# Fitting a nanobody to the strands of an HPr family protein

A surface made of β-strands and loops poses a mixed chemical problem. Its hydrophobic side chains favor burial, while its charged groups and exposed backbone need polar partners to replace any water a binder displaces. Our target is an HPr family phosphocarrier protein from Bacillaceae, and our binder is a nanobody of 122 residues. Nothing here is measured: both the structures and their effects on binding come from a predictive model.

Target sequence: MEKEIVNKDKTKVIKALRKKGEKIFQMIRKNIVVQHKRGLQAQVAAEFVRTTSLFTSDISILKEGKIVSGKSIMGVMCLAIRKGEGITLIADGIDEQKAIGILDEFLS

Starting nanobody: QVQLQESGGGLVQAGGSLRLSCAASGTGYFILAQGWYRQAPGKEREFVATIRISGRTRYADSVKGRFTISRDNAKNTVYLQMNSLKPEDTAVYYCAVLAIKLGGGGEMYIYWGQGTQVTVSS

The two are predicted to dock like this:
């Protein structure tokens, strides 16, 4: 997903950078409602972190104003994510699209 | 909204060093990445360096080995240490921040500083 740009009178510069194909802060975000019946806690969180650790991309999870590394078991557990709750996954790296796709499927 | 304050630019002889600073402030956002860009007269703004919240860094090929980006989390400030400066490094250097809005739909924005002039004389 392309990022939205909000800055005083900088829209022209951002378009020029995108047109050159050099992306300065390229990363992917996806909003997900967690459907896993146990949410993302305990063993499910451990399995999730094992999965995120397979990707070279940095993985972040945003929930209700808190953000943690998706590769940190302690960070993931601290969010106390339950079934039905909304989170934002952020992937940043060469395999970011693959990571988002697999993690979205994991949380379905 | 995020506000950025750049400092540290100036005039230096070729081979010299400068350290740029960019302090970020604001509420309602979480900063995911910070970086430096530069624009020479008559040229397009170009990427110099970025650092992610994870600590992972990236550099333009033209500055690898000479420039180092770093961050002080306590001060929410990013630095660009520029060593072995060349006349070709002469440009206005802009701080940029990628932020995600808290309490919304996960909207992400880029904020730009006003720029600081770096001039490298032969």
């Amino acid at each position: 997903m392309e990022k939205e740009i909000v800055n005083k009178d900088k829209t022209k510069v951002i378009k020029a950078l995108r047109k050159k194909g050099e992306k300065i802060f390229q990363m992917i975000r996806k909003n997900i409602v967690v459907q896993h019946k146990r949410g993302l806690q305990a063993q499910v969180a451990a399995e999730f972190v094992r999965t995120t650790s397979l990707f070279t991309s940095d993985i972040s999870i945003l929930k209700e104003g808190k953000i943690v590394s998706g590769k940190s078991i302690m960070g993931v557990m601290c969010l106390a994510i339950r079934k039905g709750e909304g989170i934002t996954l952020i992937a940043d790296g060469i395999d970011e699209q693959k990571a988002i796709g697999i993690l979205d499927e994991f949380l379905s | 909204q995020v506000q950025l304050q750049e400092s540290g630019g100036g005039l230096v002889q070729a081979g010299g060093s400068l350290r740029l600073s960019c302090a970020a402030s604001g509420t309602g956002y979480f900063i995911l990445a910070q970086g430096w860009y530069r624009q020479a007269p008559g040229k397009e703004r170009e990427f110099v360096a970025t650092i992610r919240i994870s600590g992972r860094t990236r550099y333009a090929d033209s500055v690898k080995g000479r420039f180092t980006i770093s961050r002080d989390n306590a001060k929410n400030t990013v630095y660009l240490q520029m060593n072995s400066l060349k006349p070709e490094d002469t440009a206005v250097y802009y701080c940029a921040v990628l932020a995600i809005k808290l309490g919304g739909g996960g909207e992400m924005y880029i904020y730009w500083g006003q720029g600081t002039q770096v001039t490298v004389s032969s």

Numbering runs sequentially along each chain, without an antibody numbering scheme. Target residues are labelled as such, and all others belong to the binder.

At the start, CDR1 lies against target F25, M27, I67 and I90. CDR2 presents arginines to target D58 and D92. CDR3 covers hydrophobic side chains and hydrogen-bonds through its backbone to target R29 and N31, while the framework meets target L17 and I24. Each trial modifies the best design so far and is compared with it.

## The CDR1 and CDR2 contacts

Trial 1 combines F30V, R52L, R56K and L98I, and there is reason to expect weaker binding. Originally, F30 in CDR1 touches target I67, and L98 in CDR3 covers target F25 and M27. In CDR2, R52 forms a salt bridge with target D92, and R56 with target D58 and D92. The variant cannot be placed reliably, so its contacts are unknown. Losing the arginines beside acidic residues is a plausible cost, but no substitution is tested separately.

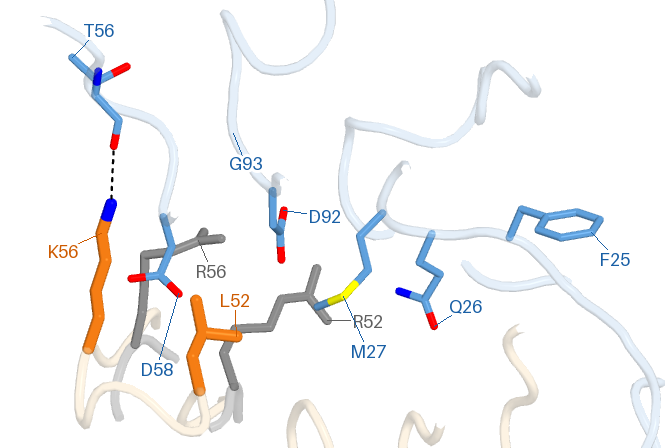
R52L and R56K near target F25, M27, D58 and D92, with old side chains in gray, new ones in orange and target residues in blue. Dashes in these pictures mark polar contacts in a single prediction; the discussion ignores those that don't recur across predictions.

In trial 2, the F30I change seems to help predicted binding greatly. Isoleucine keeps the contact with target I67, but the binder shifts: I53 also reaches target I67, S54 settles against target D58, and framework W112 meets target I5. A compact aliphatic side chain may let the neighboring loops seat better than the ring does. F30I is carried forward.

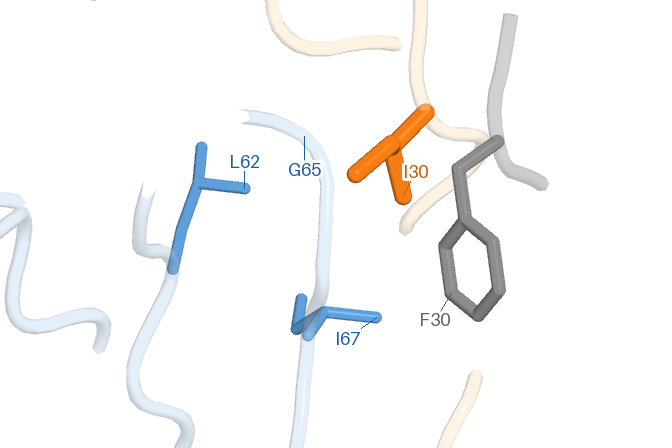
F30I with target L62, G65 and I67.

## CDR3 along the strands

Trial 3 looks at L102I and M108S in CDR3, and the predicted call is much reduced binding. L102 touches target L62 and G65, whereas isoleucine keeps only the glycine contact. M108 rests against target M1 and R29, whereas serine hydrogen-bonds to target R29 and, backbone to backbone, to target V6. The pose moves, and W112 leaves target I5. The new hydrogen bonds apparently do not repay the lost packing.

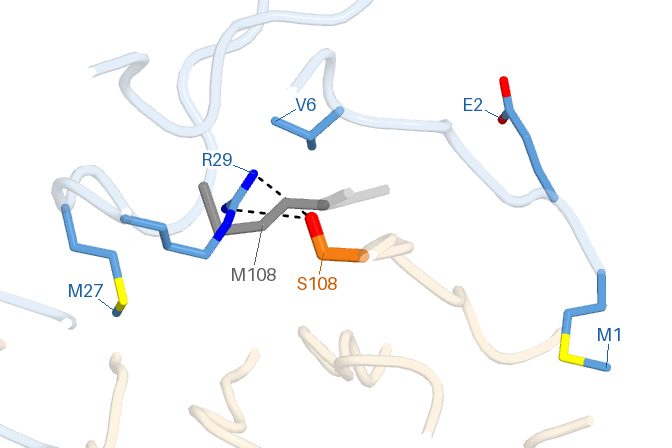
M108S with target M1, V6, M27 and R29.

Trial 4 tries I100L and Y109N, also in CDR3, and binding holds steady in the model. Position 100 trades target L62 for target R29, and position 109 gives up its contact with target K3. As the pose shifts, R56 also loses its bonds to target D92. The contacts do not explain why these losses cost so little. The best design so far is unchanged.

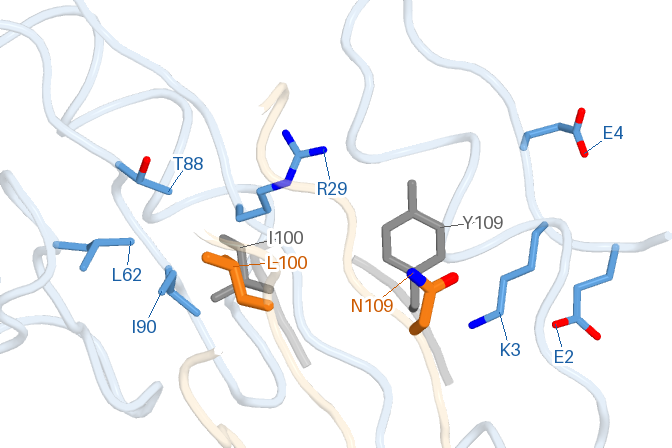
I100L and Y109N with target K3, R29, L62 and I90.

Following G106N in trial 5, the binder is expected to hold the target more tightly. This CDR3 glycine offers only a backbone hydrogen bond to target R29. Asparagine preserves it, lies against target L62 and adds a hydrogen bond to target T88, whose hydroxyl suits an amide partner. R52 leaves target F25, but I100 reaches target I90. The gain probably comes from adding side-chain contacts without sacrificing the backbone bond. G106N is retained.

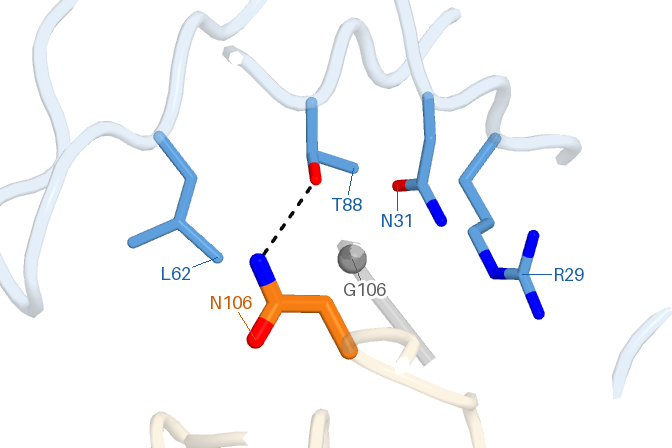
G106N with target R29, N31, L62 and T88.

## Around target I24, F25 and M27

Trial 6 pairs T50Q with M108W, and this variant is dropped, with far worse predicted binding. Beforehand, T50 in CDR2 only grazes target F25, and M108 lies along target M27 and R29. No dependable pose emerges afterward. Both replacements are larger, and a rigid indole adapts less readily than methionine, so crowding is one possible cause.

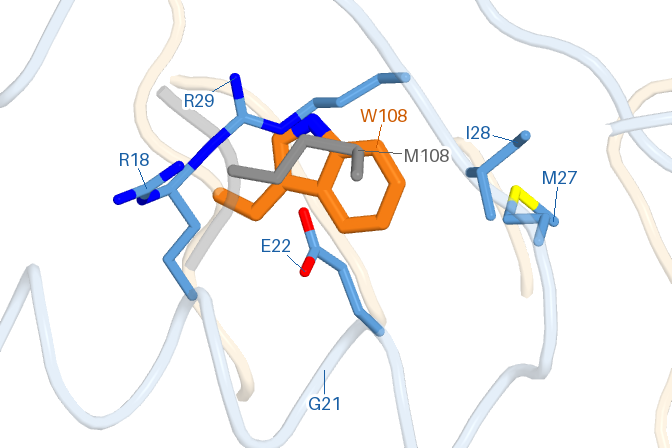
M108W with target M27, I28 and R29.

Trial 7 brings together Y29F in CDR1 with L98R, G105D and I110D in CDR3, and there is reason to expect stronger binding. Arginine at 98 keeps leucine's contacts with target F25 and M27 and adds a hydrogen bond to the target F25 backbone. Its long aliphatic stem and polar tip can serve both purposes. Aspartate at 110 exchanges packing against target L17 and F25 for contact with target I24, including a hydrogen bond to that residue's backbone. A96 and W112 also reach target I24.

Position 105 keeps its backbone bond to target N31, and position 29 has no lasting contact in either form. Satisfying the target's loop backbone may explain the gain, though the credit belongs to the group. All four substitutions go forward.

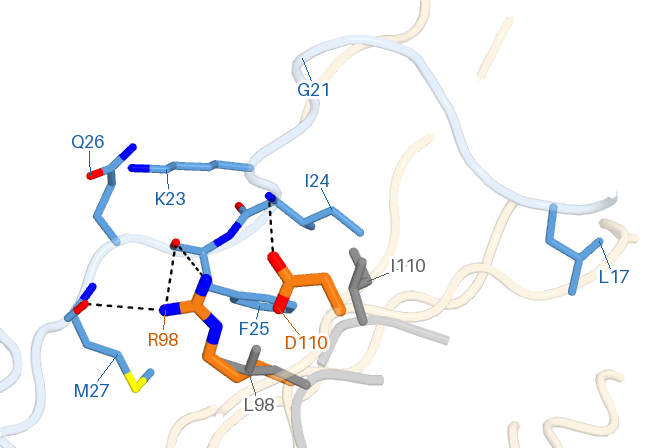
I110D and L98R with target L17, I24, F25 and M27.

## The acidic patch and the neighboring hydrophobic surface

In trial 8, the R56V change seems to hurt predicted binding severely. Arginine forms salt bridges with target D58 and D92 and hydrogen-bonds to the latter's backbone. Valine, short and uncharged, merely brushes target D58. The shifted binder also loses the contacts of S54 with target D58, T50 with target F25, and Y37 with the target I24 backbone. This single substitution suggests that the arginine helps position the whole binder.

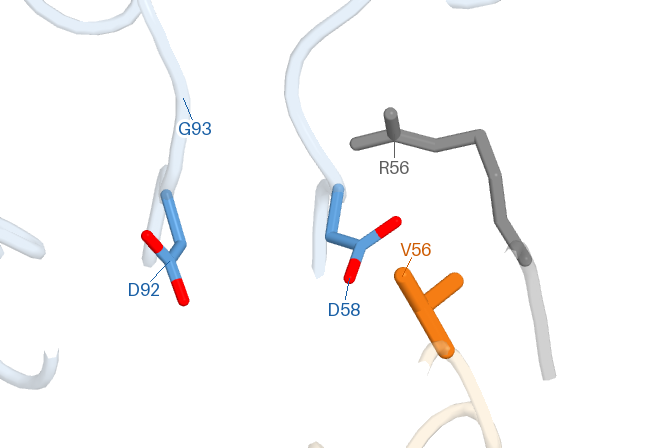
R56V with target D58, D92 and G93.

Trial 9 examines L32A and G35L in CDR1, and the prediction is reduced binding. L32 spans target M27 and I90, but alanine reaches only the methionine. Leucine at 35 contacts target L17 and F25, where glycine scarcely meets the phenylalanine. Meanwhile, Y37 leaves target I24 and T50 leaves target F25. The added bulk may displace existing contacts, though shortening L32 could also be responsible.

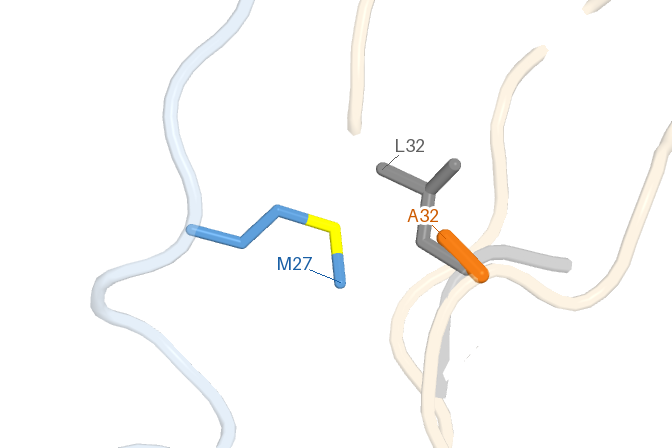
L32A beside target M27, with the old binder laid onto the new pose.

Trial 10 tries I30L, R52G, L102V and Y109D, and binding drops sharply in the model. Leucine at 30 still touches target I67, and position 109 has no persistent partner before or after. Glycine at 52 gives up the salt bridge to target D92, while valine at 102 loses target L62 and hardly reaches target G65. D110 also loses its bond to the target I24 backbone. The missing charge pair and the reduced packing are both reasonable suspects.

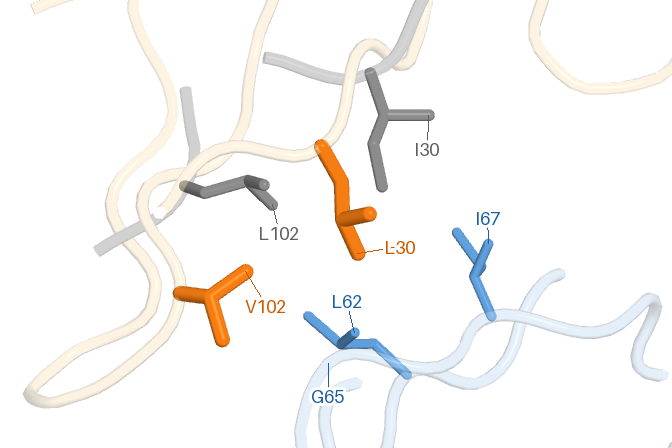
I30L and L102V with target L62, G65 and I67.

Following A33F in trial 11, the binder is expected to hold the target far less tightly. This CDR1 alanine sits against target F25, whereas phenylalanine meets target I24 in a rearranged complex. Y37 moves from target I24 to target L17, and T50 loses target F25. The ring probably cannot fit where the methyl group does.

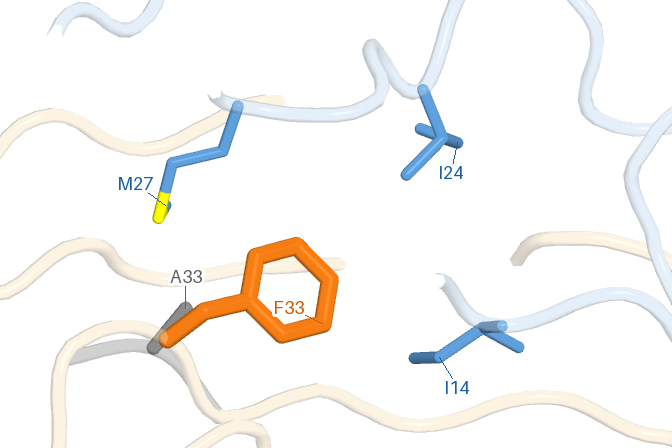
A33F with target I14, I24 and M27, with the old binder laid onto the new pose.

Trial 12 introduces R56G, R98D, N106G and Y109N, and the variant is set aside, with much poorer predicted binding. It has no trustworthy pose. Y109 has no stable contact to lose, but the other substitutions remove the side chains that engage target D58 and D92, target F25 and M27, and target L62 and T88. The result agrees with trials 5 and 8 without dividing the blame.

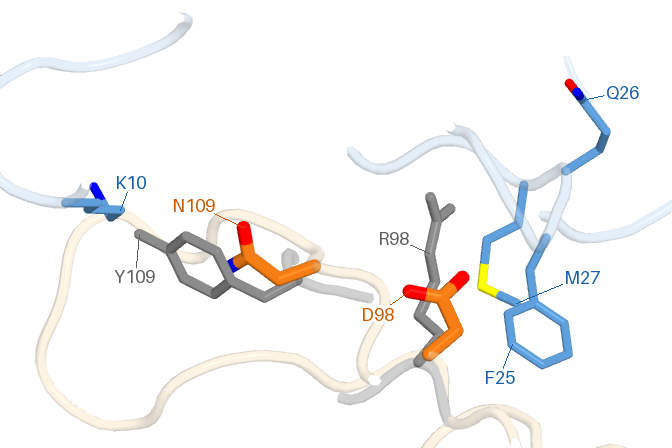
R98D and Y109N with target K10, F25, Q26 and M27, with the variant laid onto the earlier design's pose.

## CDR1 beside target F25 and I67

Trial 13 makes A33T, and there is reason to expect much weaker binding. Threonine still touches target F25, but the pose shifts, separating R56 from target D92 and S54 from target D58. A new salt bridge joins framework E44 to target K20, apparently without compensating. Even a modest enlargement at 33 seems to disturb the fit.

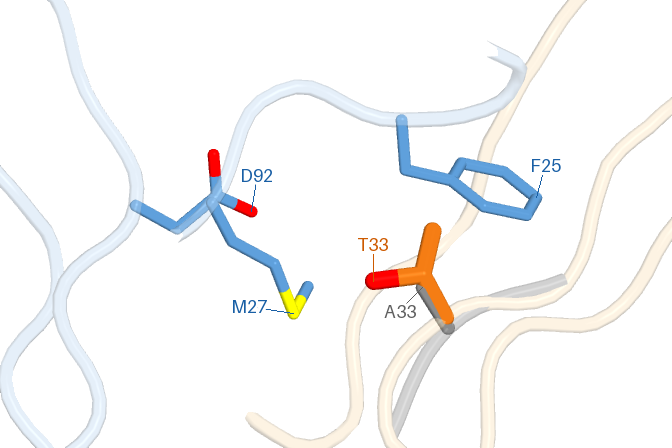
A33T with target F25, M27 and D92, with the old binder laid onto the new pose.

In trial 14, the I30V change seems to hurt predicted binding. Valine still contacts target I67, but the binder moves and D110 loses its hydrogen bond to the target I24 backbone. Taken with trial 2, this suggests a size preference: isoleucine fits better than either the larger phenylalanine or the smaller valine.

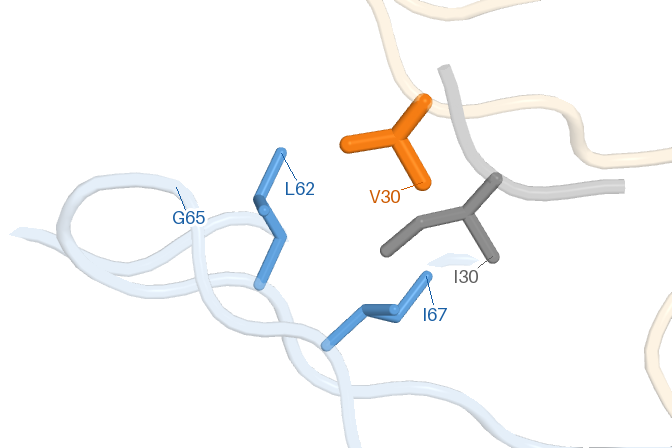
I30V with target L62, G65 and I67.

Trial 15 looks at A33V, and the predicted call is reduced binding. Like alanine, valine contacts target F25. D110 gains a bond to that residue's backbone, but T50 loses touch with it, and Y37 loses its bond to the target I24 backbone. Valine costs less than the similarly shaped threonine, perhaps because it puts no hydroxyl against the ring. All three replacements at 33 point to limited space.

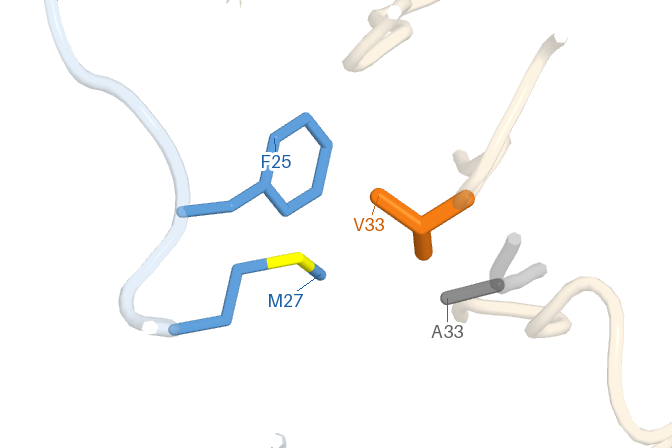
A33V with target F25 and M27.

## Both ends of the CDR3 contact surface

Trial 16 tries Q34S in CDR1 with L102T in CDR3, and binding rises in the model. Position 34 remains in only marginal contact with target F25. Threonine preserves leucine's contacts with target L62 and G65, unlike isoleucine and valine in the earlier combinations. N106 now also nestles against target T88, while Y37 loses its bond to the target I24 backbone. These small differences do not clearly explain the gain or assign it to either substitution. Both are carried forward.

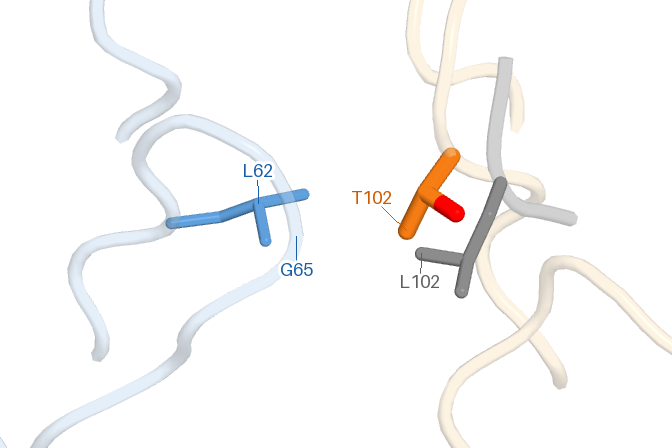
L102T with target L62 and G65.

Following R56S, E107K, D110F and Y111F in trial 17, the binder is expected to hold the target much less tightly. Serine at 56 hydrogen-bonds to target D58 but cannot replace arginine's salt bridges. In CDR3, E107 pairs with target R29, whereas lysine brings a like charge and makes little contact. Phenylalanine at 110 touches target I14, I24 and F25 but forfeits the bond to the target backbone, and position 111 loses its faint contact with target I24. The extra hydrophobic contact seems unable to offset the lost polar interactions.

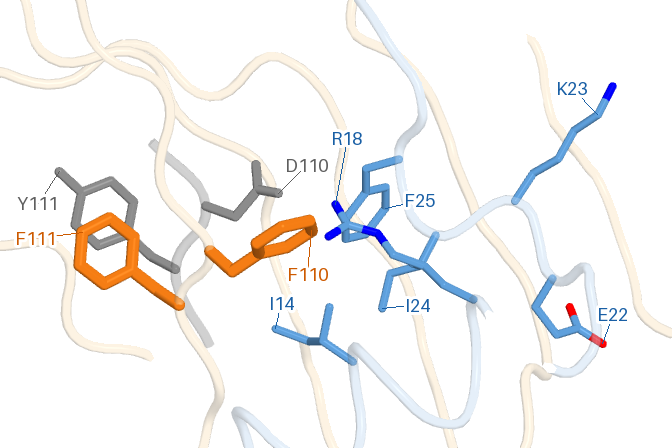
D110F and Y111F with target I14, I24 and F25.

Trial 18 combines R58K in CDR2 with A99I, D105N and D110N in CDR3, and the variant is dropped, with worse predicted binding. Binder positions 58 and 99 have no consistent target contact either way, and 105 keeps its backbone bond to target N31. Asparagine at 110 leaves target I24 to touch target E4 and pair backbone to backbone with target K3 and I5. The bond from R98 to the target F25 backbone and the salt bridge from E107 to target R29 both disappear. This rearrangement may explain the decline, although D110N is not tested alone.

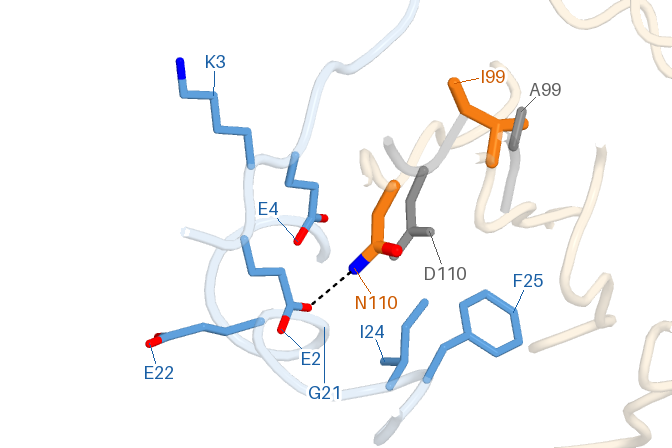
D110N and A99I with target K3, E4, I24 and F25.

## What this target asks of a binder

The best design overall comes from trial 16 and carries Y29F, F30I, Q34S, L98R, L102T, G105D, G106N and I110D. Its interface is modelled with confidence, and its predicted binding is far better than that of the starting nanobody.

Final nanobody: QVQLQESGGGLVQAGGSLRLSCAASGTGFIILASGWYRQAPGKEREFVATIRISGRTRYADSVKGRFTISRDNAKNTVYLQMNSLKPEDTAVYYCAVRAIKTGGDNEMYDYWGQGTQVTVSS

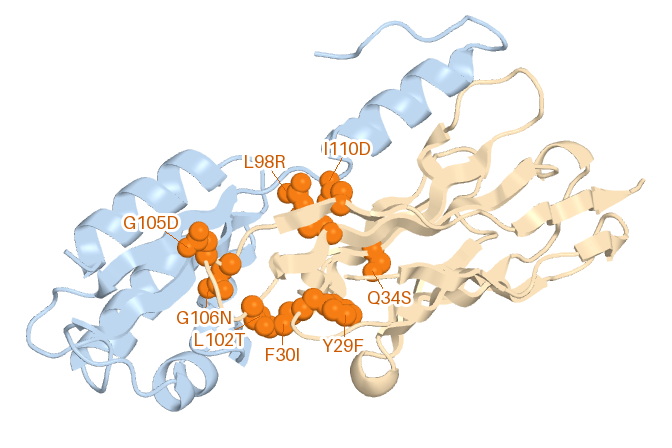
The final complex, with the target in pale blue, the binder in pale orange and the side chains that differ from the start as orange spheres.

The clearest preferences in the predictions come from single substitutions. They favor isoleucine at 30 against target I67, a small alanine at 33 against target F25, arginine at 56 between target D58 and D92, and asparagine at 106 beside target L62 and T88.

With less certainty, since these positions change only in groups, the predictions favor R52 opposite target D92 and E107 opposite target R29. They also favor L32 and M108 as nonpolar cover around target M27, T102 beside target L62 and G65, and R98 and D110 for combining packing with hydrogen bonds to the target backbone from I24 to M27.

The predictions argue against enlarging position 33, shortening position 30 to valine, removing the charges that complement the target, and accepting new contacts that pull the binder away from its existing ones.